The target is a DUF5666 domain-containing protein, possibly a single domain of it.

Target sequence: MNLSRRILPVMLLLPAAAMAQQPARRGPNGGPVVTADGHPIELVLSGTTLTLFVSEENGRPMSSARANGRVTVQAAGQTATVTLAPAEPNRLVGTLAAPLAPGARVVFTGTLSDGHRVTARYVVE

Starting nanobody (VHH), numbered sequentially along the chain like the target: EVQLLESGGGLVQPGGSLRLSCAASGRTSSINGTGWFRQAPGKGREFVATIKVKKGKTYYGDSVKGRFTISRDNSKNTAYLQMNSLRAEDTAVYYCAAWGEYLSYSGQYVVVYYWGQGTQVTVSS

Here is the predicted structure of the unmutated complex.
């Protein structure tokens, strides 16, 4: 290219722009959603706070008042278990020792307010 | 991919009415349900109403039940939200949503959401 010896790095932002323009396929709270026994469960990570939002299949929030469970997180060859506490109206919340990096695995195992025992698995993006 | 186009928002006085529309295009055969969520400033997205594509069953959030009616014209792939008896607390950006379940490579079903651009509803005297 003889117009300029300078590489045009600013014009090569397509990968970032394409990622920024890609439609969000995340749930109502911005996290990945999986179905466990017919219940959508959304994982949201914010700093060291891990939140699961539980919904009925129709998208309506499902009470967490009688729910319980734990998450097992695996990152960098280390495994830790975090007990979750219910938080109204439809959350289970836990505190991590440190923020999770992309690639970390999160496995929820617990009992929902309707008595069903469920497992949900996520890979942090 | 599924694209959602919302319309019908605006400014209305308390006690007034508005009708929102959400037209779906693209691979609409993969959608299990559609509906609306809303987001007021500084808050998360609140469930408003959903309708199942196949059987047309409807579901409402407690704050809108009896005032809002969701419906769907399957021939046009379009959902409608009739909002009556509007109150100041209904002021929000209203997002059309559609979702389907997909089997992931891990053998777990994931829920994929598609979102509209949002339409502002302002209820003010």
């Amino acid at each position: 290219m003889n117009l300029s010896r300078r590489i045009l790095p600013v014009m090569l932002l397509l990968p970032a722009a394409a990622m920024a323009q890609q439609p969000a396929r995340r749930g109502p709270n911005g996290g990945p959603v999986v179905t466990a026994d017919g219940h959508p469960i959304e994982l949201v990570l914010s700093g060291t706070t891990l939140t699961l939002f539980v919904s009925e299949e129709n998208g309506r929030p499902m009470s967490s008042a009688r729910a319980n469970g734990r998450v097992t997180v695996q990152a960098a060859g280390q495994t830790a278990t975090v007990t979750l506490a219910p938080a109204e109206p439809n959350r289970l919340v836990g505190t991590l020792a440190a923020p999770l990096a992309p690639g970390a695995r999160v496995v929820f195992t617990g009992t929902l307010s309707d008595g069903h025992r469920v497992t949900a698995r996520y890979v942090v993006e | 991919e599924v694209q959602l186009l919302e319309s019908g928002g605006g400014l209305v006085q308390p006690g007034g009415s508005l009708r929102l529309s959400c037209a779906a295009s693209g691979r609409t055969s993969s959608i299990n349900g559609t509906g609306w969520f809303r987001q007021a400033p500084g808050k998360g997205r609140e469930f408003v109403a959903t309708i199942k594509v196949k059987k047309g069953k409807t579901y409402y959030g407690d704050s809108v039940k009896g005032r809002f009616t969701i419906s769907r014209d399957n021939s046009k792939n379009t959902a409608y939200l009739q909002m009556n008896s509007l109150r100041a607390e209904d002021t929000a950006v209203y997002y059309c949503a559609a979702w389907g379940e997909y089997l992931s490579y891990s053998g777990q079903y994931v829920v994929v959401y598609y979102w509209g651009q949002g339409t502002q509803v302002t209820v003010s005297s």

All structures here were computed, and the binding outcomes come from assessing their interfaces, with nothing measured.

## Variant 1: Y59F

Y59F, in the binder's CDR2, left predicted binding about the same. Tyrosine had rested against target N58, and phenylalanine did likewise, which suggests that the hydroxyl added little to the contact made by the ring. The starting design remained the parent sequence.

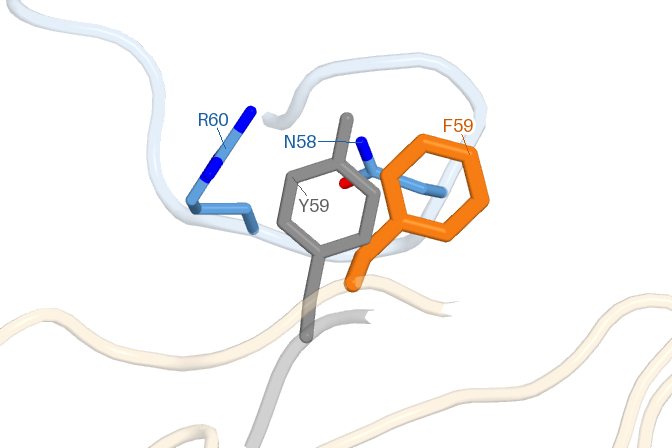
Y59F beside target N58 and R60, with the old side chain in gray, the new one in orange and target residues in blue. The close-ups each come from a single predicted structure, whose polar contacts are dashed; some don't hold up in repeat predictions, and the text doesn't count them.

## Variant 2: E101N + V111L

E101N + V111L, both in CDR3, was predicted to improve binding. Asparagine kept the hydrogen bond that glutamate had made to target T35, while removing a negative charge. Leucine preserved valine's backbone pairing and side-chain contact with V33, on a target strand, and reached farther to touch P40. The added nonpolar contact is a plausible source of the gain, although neither mutation was tested alone. Both entered the parent sequence.

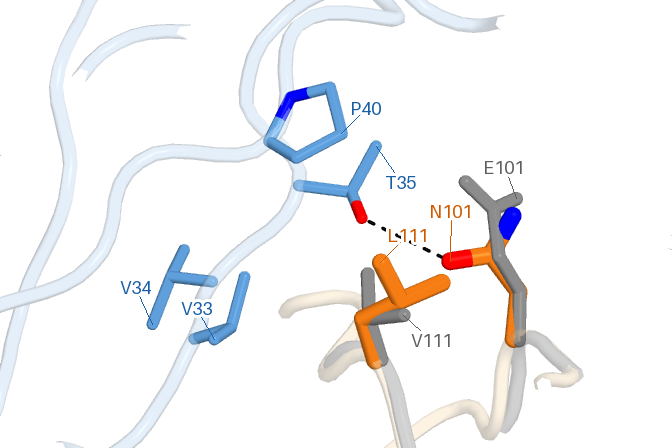
E101N + V111L with target V33, V34, T35 and P40.

## Variant 3: Y109R + L111F

The CDR3 pair Y109R + L111F came out behind in the prediction. Arginine retained tyrosine's backbone hydrogen bond with target T35. Phenylalanine still lay against target V33 and P40, but leucine's backbone bond with V33 was gone, and a salt bridge gained between binder E1 and target R25 did not make up the deficit. The rigid ring may have fitted poorly beside the strand, though arginine could share the blame. Neither mutation was kept.

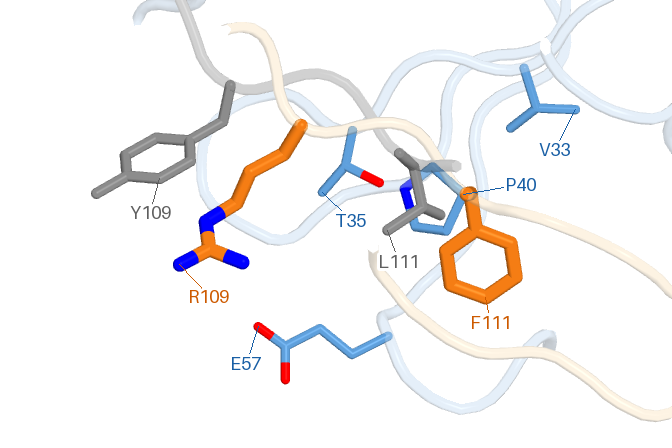
Y109R + L111F with target V33, T35, P40 and E57.

## Variant 4: Y109V

With Y109V, the model saw little change in binding. Valine kept the backbone bond with target T35 and added side-chain contact there, while binder N101 lost its hydrogen bond to the same threonine. Position 109 thus seemed to work mainly through its main chain, with no need for an aromatic ring. The parent sequence kept tyrosine.

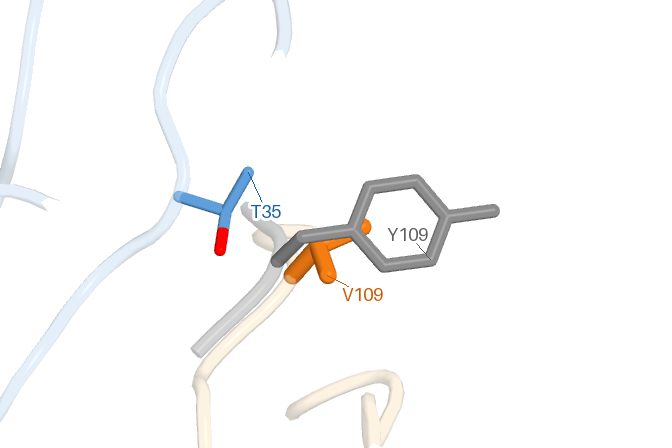
Y109V beside target T35, with the old binder laid onto the new pose.

## Variant 5: Y59W + L111N

Y59W + L111N finished about level with the parent sequence in the prediction. Tryptophan leaned on target N58 as tyrosine had. At binder position 111, asparagine held on to the backbone bond and side-chain contact with target V33, but exchanged leucine's contact with P40 for a hydrogen bond to T35. Binder K52 also gained a salt bridge with target E57. These polar gains may have offset the lost packing, and the pair was not carried forward.

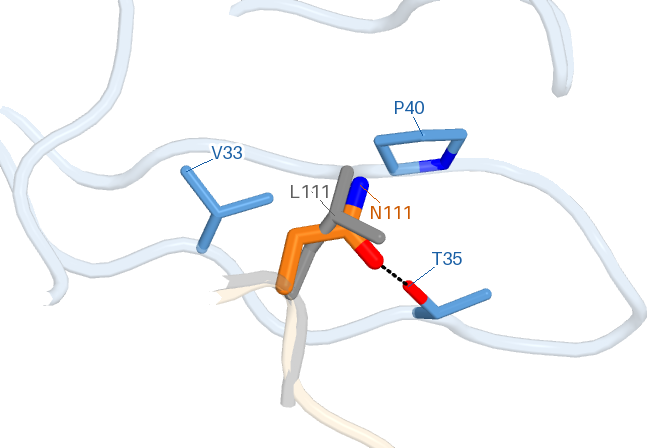
L111N with target V33, T35 and P40.

## Variant 6: N101Y

N101Y made no clear difference to predicted binding. Asparagine's hydrogen bond to target T35 gave way to packing by tyrosine. Binder Y109 and L111 also gained contacts with T35, and binder K52 paired with target E57, while binder Q108 lost its packing against target R121. The threonine, which carries both a hydroxyl and a methyl group, apparently accepted either a polar or an aromatic neighbor. N101 stayed.

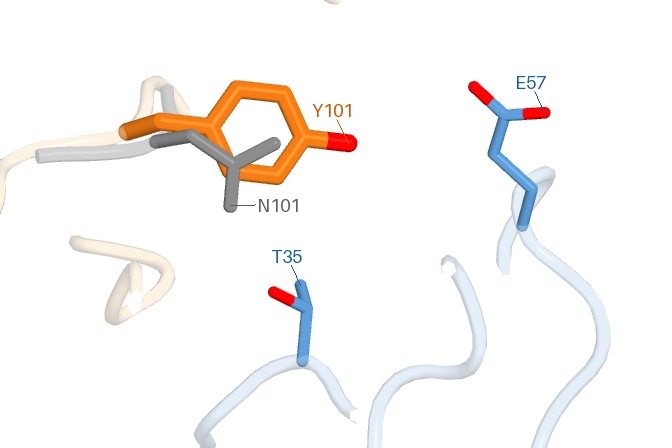
N101Y near target T35 and E57, with the old binder laid onto the new pose.

## Variant 7: Q108E + L111Y

Q108E + L111Y, both in CDR3, was predicted to impair binding severely. The model could not place this variant reliably on the target. In the parent sequence, Q108 had lain against target V34 and R121 and hydrogen-bonded to the R121 backbone, while L111 had engaged V33 and P40. Glutamate lacks glutamine's side-chain hydrogen-bond donor, and tyrosine is bulkier than leucine, so either could have disturbed the fit. Both were discarded.

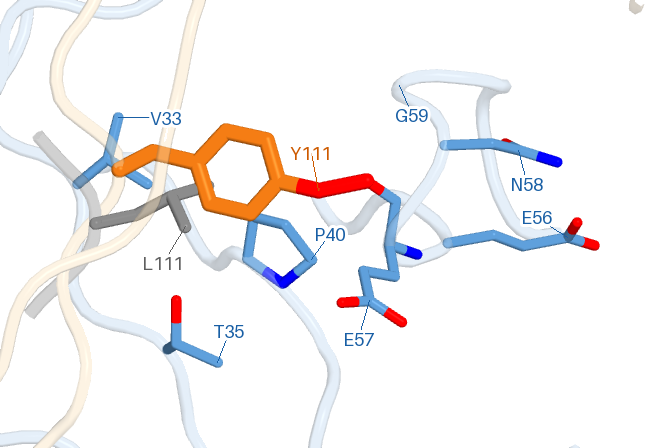
L111Y with target V33, T35, P40, E56, E57, N58 and G59.

## Variant 8: Y113W + Y114W

Y113W + Y114W, at the end of CDR3, fell far behind in the prediction. No dependable binding arrangement emerged. Y113 had made a backbone bond with target R25 and nestled against the R26, G27 and P28 loop and V33, whereas Y114 had no consistent target contact. A poor fit of the larger ring at 113 is the more direct explanation, but an effect of W114 on the binder's own loop cannot be excluded. Both tyrosines were retained.

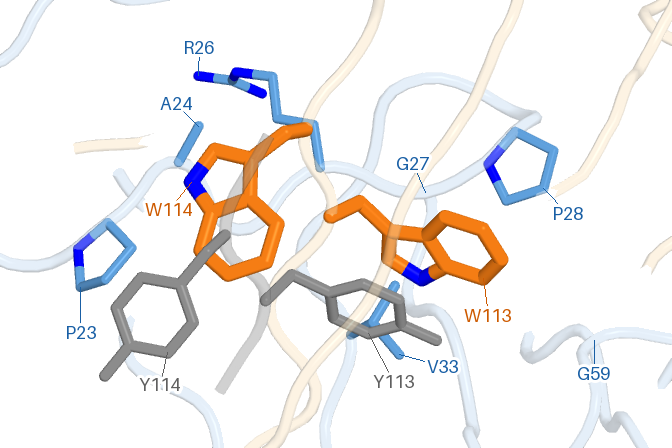
Y113W + Y114W with target P23, A24, R26, G27, P28, V33 and G59.

## Variant 9: V110L + L111F

By the model, the variant carrying V110L + L111F was less likely to bind. At CDR3 position 110, both valine and leucine only grazed target V33, V34 and T35. F111 kept all of leucine's contacts with target V33 and P40, this time including the backbone bond, so the contacts do not explain the decline. Phenylalanine at 111 had now appeared in two poorer variants, which cast suspicion on it without isolating it. The parent sequence was unchanged.

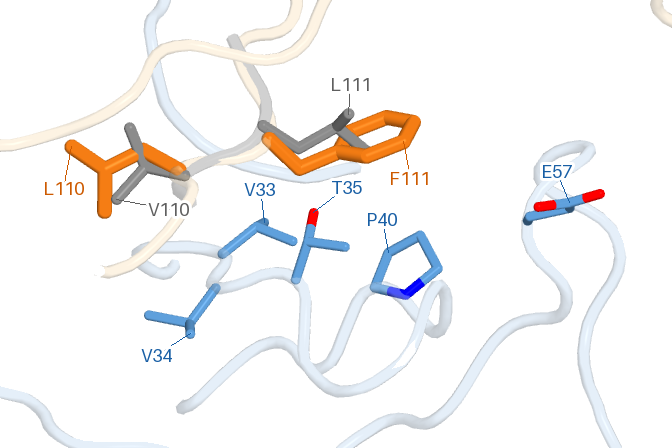
V110L + L111F with target V33, V34, T35, P40 and E57.

## Variant 10: L111R

L111R was predicted to strengthen binding. Arginine preserved leucine's backbone bond with target V33 and its packing against V33 and P40. It also reached E57, in a target loop, forming a salt bridge and a hydrogen bond to that residue's backbone, and binder K52 gained a salt bridge with E57 as well. Arginine probably suited the site because its flexible hydrocarbon stem could stand in for leucine while its charged tip met the glutamate. R111 joined the parent sequence.

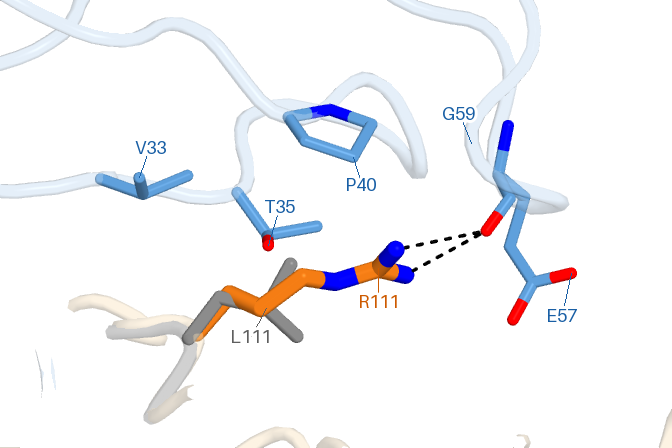
L111R with target V33, T35, P40, E57 and G59.

## Variant 11: Y102G + Y109P

The CDR3 mutations Y102G + Y109P weakened predicted binding sharply. The complex could no longer be modelled with confidence. Y102 had made no lasting contact with the target, but Y109 had paired with the backbone of target T35. Proline has no backbone NH and restricts the chain's shape, so it may have disrupted that pairing, while glycine could have loosened the loop. Neither was adopted.

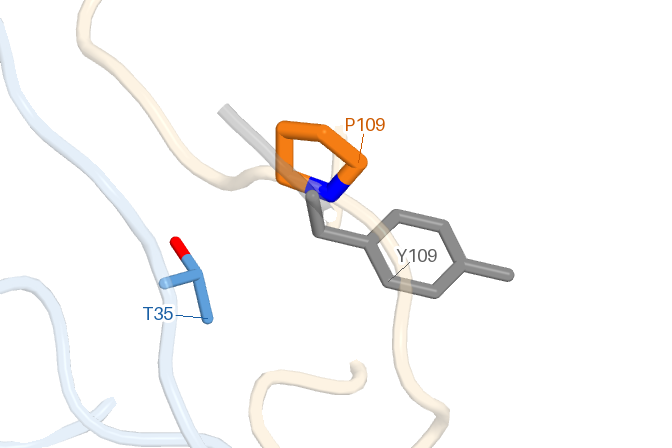
Y109P beside target T35, with the variant laid onto the earlier design's pose.

## Variant 12: Y109K

Predicted binding held roughly steady with Y109K. Lysine made the same backbone hydrogen bond with target T35 as tyrosine and found no additional partner. Together with the earlier valine, this suggested that position 109 accepts quite different side chains as long as its backbone can pair with the target strand. Y109 remained in the parent sequence.

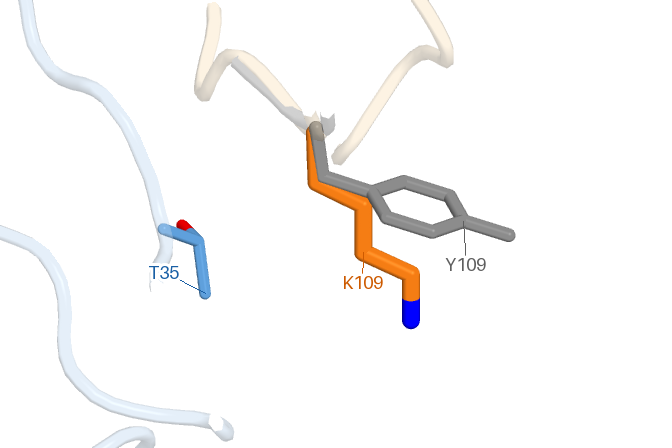
Y109K beside target T35.

## Variant 13: T50D + R111L

T50D + R111L came out far behind in the prediction. In CDR2, T50 had hydrogen-bonded to the backbone of target N58, which aspartate only brushed. Leucine at 111 kept the contacts with target V33 and P40 but gave up arginine's bonds to E57. The binder's framework also lost packing, at R45 against target P28 and at F47 against target G59 and P61. The return to leucine undid an earlier gain, and aspartate probably added to the cost, since it cannot normally donate a hydrogen bond as threonine does. Neither mutation was kept.

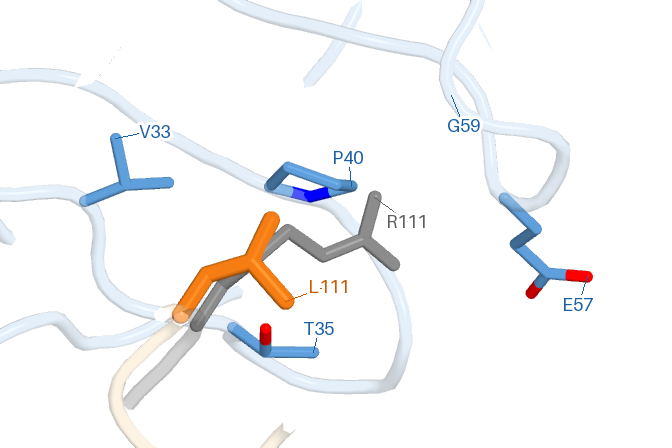
R111L with target V33, T35, P40, E57 and G59.

## Variant 14: Y113D

Y113D alone was predicted to impair binding greatly. It left the model without a credible placement for the binder. Tyrosine had covered target R26, G27, P28 and V33, a surface that a short, charged aspartate is poorly suited to fill. The nearby target arginines evidently offered no adequate compensation, pointing to a need for the ring's packing. The parent sequence kept Y113.

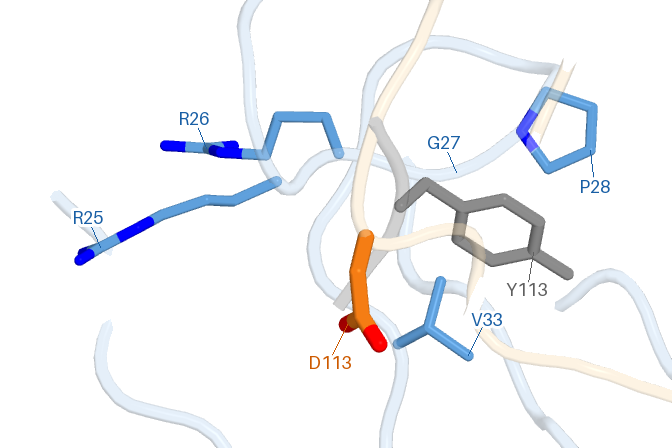
Y113D with target R25, R26, G27, P28 and V33, with the variant laid onto the earlier design's pose.

## Variant 15: T50S + S104T

T50S + S104T made the design more likely to bind, by the model. Serine kept threonine's hydrogen bond to the backbone of target N58, while CDR3 position 104 had no regular target contact before or after. Binder N101 gained packing against target T35, and binder K52 lost its salt bridge with target E57. These shifts do not clearly account for the gain, which cannot be assigned to either mutation. Both were carried into the parent sequence.

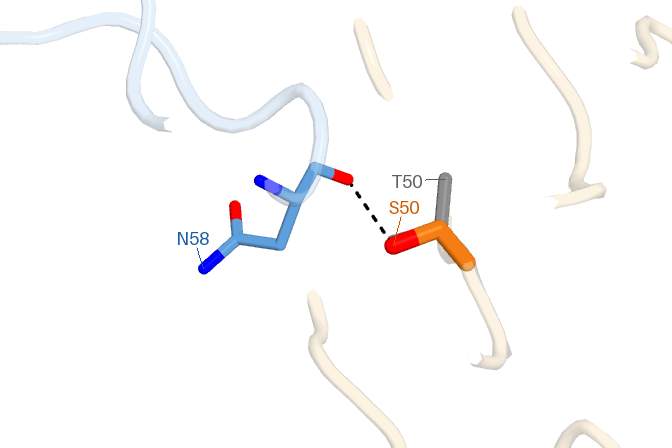
T50S beside target N58.

## Variant 16: S50R + Y113S

A large loss of binding was predicted for S50R + Y113S. No trustworthy structure of the complex resulted. S50 had bonded to the backbone of target N58, and Y113 had spanned target R26, G27, P28 and V33. Arginine may have been too large for the first site and serine too small for the second. Given the result for Y113D, losing the ring could have been enough by itself. Both mutations were dropped.

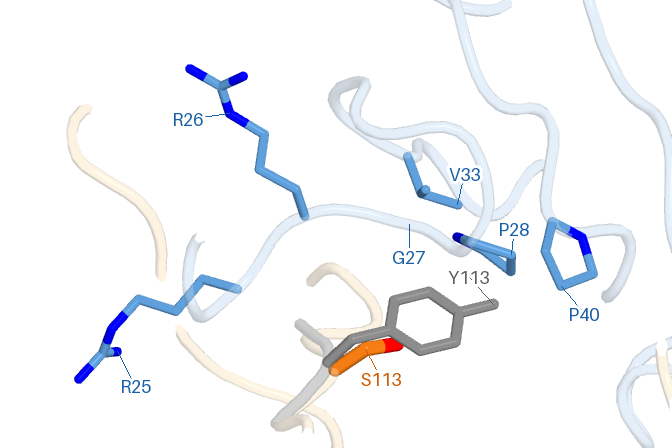
Y113S with target R25, R26, G27, P28, V33 and P40, with the variant laid onto the earlier design's pose.

## What the predictions favor

The best design was variant 15, which differed from the start by T50S + E101N + S104T + V111R. It came out far ahead of the starting design in the prediction, with a confidently modelled interface.

Final sequence: EVQLLESGGGLVQPGGSLRLSCAASGRTSSINGTGWFRQAPGKGREFVASIKVKKGKTYYGDSVKGRFTISRDNSKNTAYLQMNSLRAEDTAVYYCAAWGNYLTYSGQYVRVYYWGQGTQVTVSS

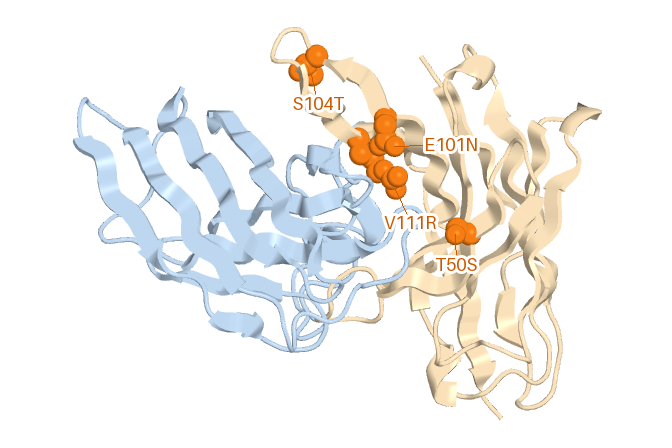
The final complex, with the target in pale blue, the binder in pale orange and the side chains that differ from the start as orange spheres.

The predictions favored a CDR3 that pairs with the target strand, through the backbones of binder positions 109 and 111 at target T35 and V33. Position 109 accepted tyrosine, valine or lysine. Position 111 did best with arginine, which combined packing on target V33 and P40 with a salt bridge to E57. Binder position 101 tolerated asparagine or tyrosine beside T35, and Q108 extended the interface to target V34 and R121.

The two target loops supplied the rest. Binder Y113 covered R26 through P28, and every variant replacing it fared far worse in the model. Framework residues F37, R45 and W115 also met target P28, while F47 lay against target G59 through P61 and D62 paired with target R60, though none of these was varied. At target N58, the predictions favored a small hydroxyl side chain at binder position 50 and tolerated different aromatic rings at 59.

Beyond keeping Y113, the predictions argued for avoiding phenylalanine or tyrosine at binder position 111, proline at 109, glutamate at 108, and aspartate or arginine at 50. These warnings are less certain, because each of those mutations was tested only alongside another.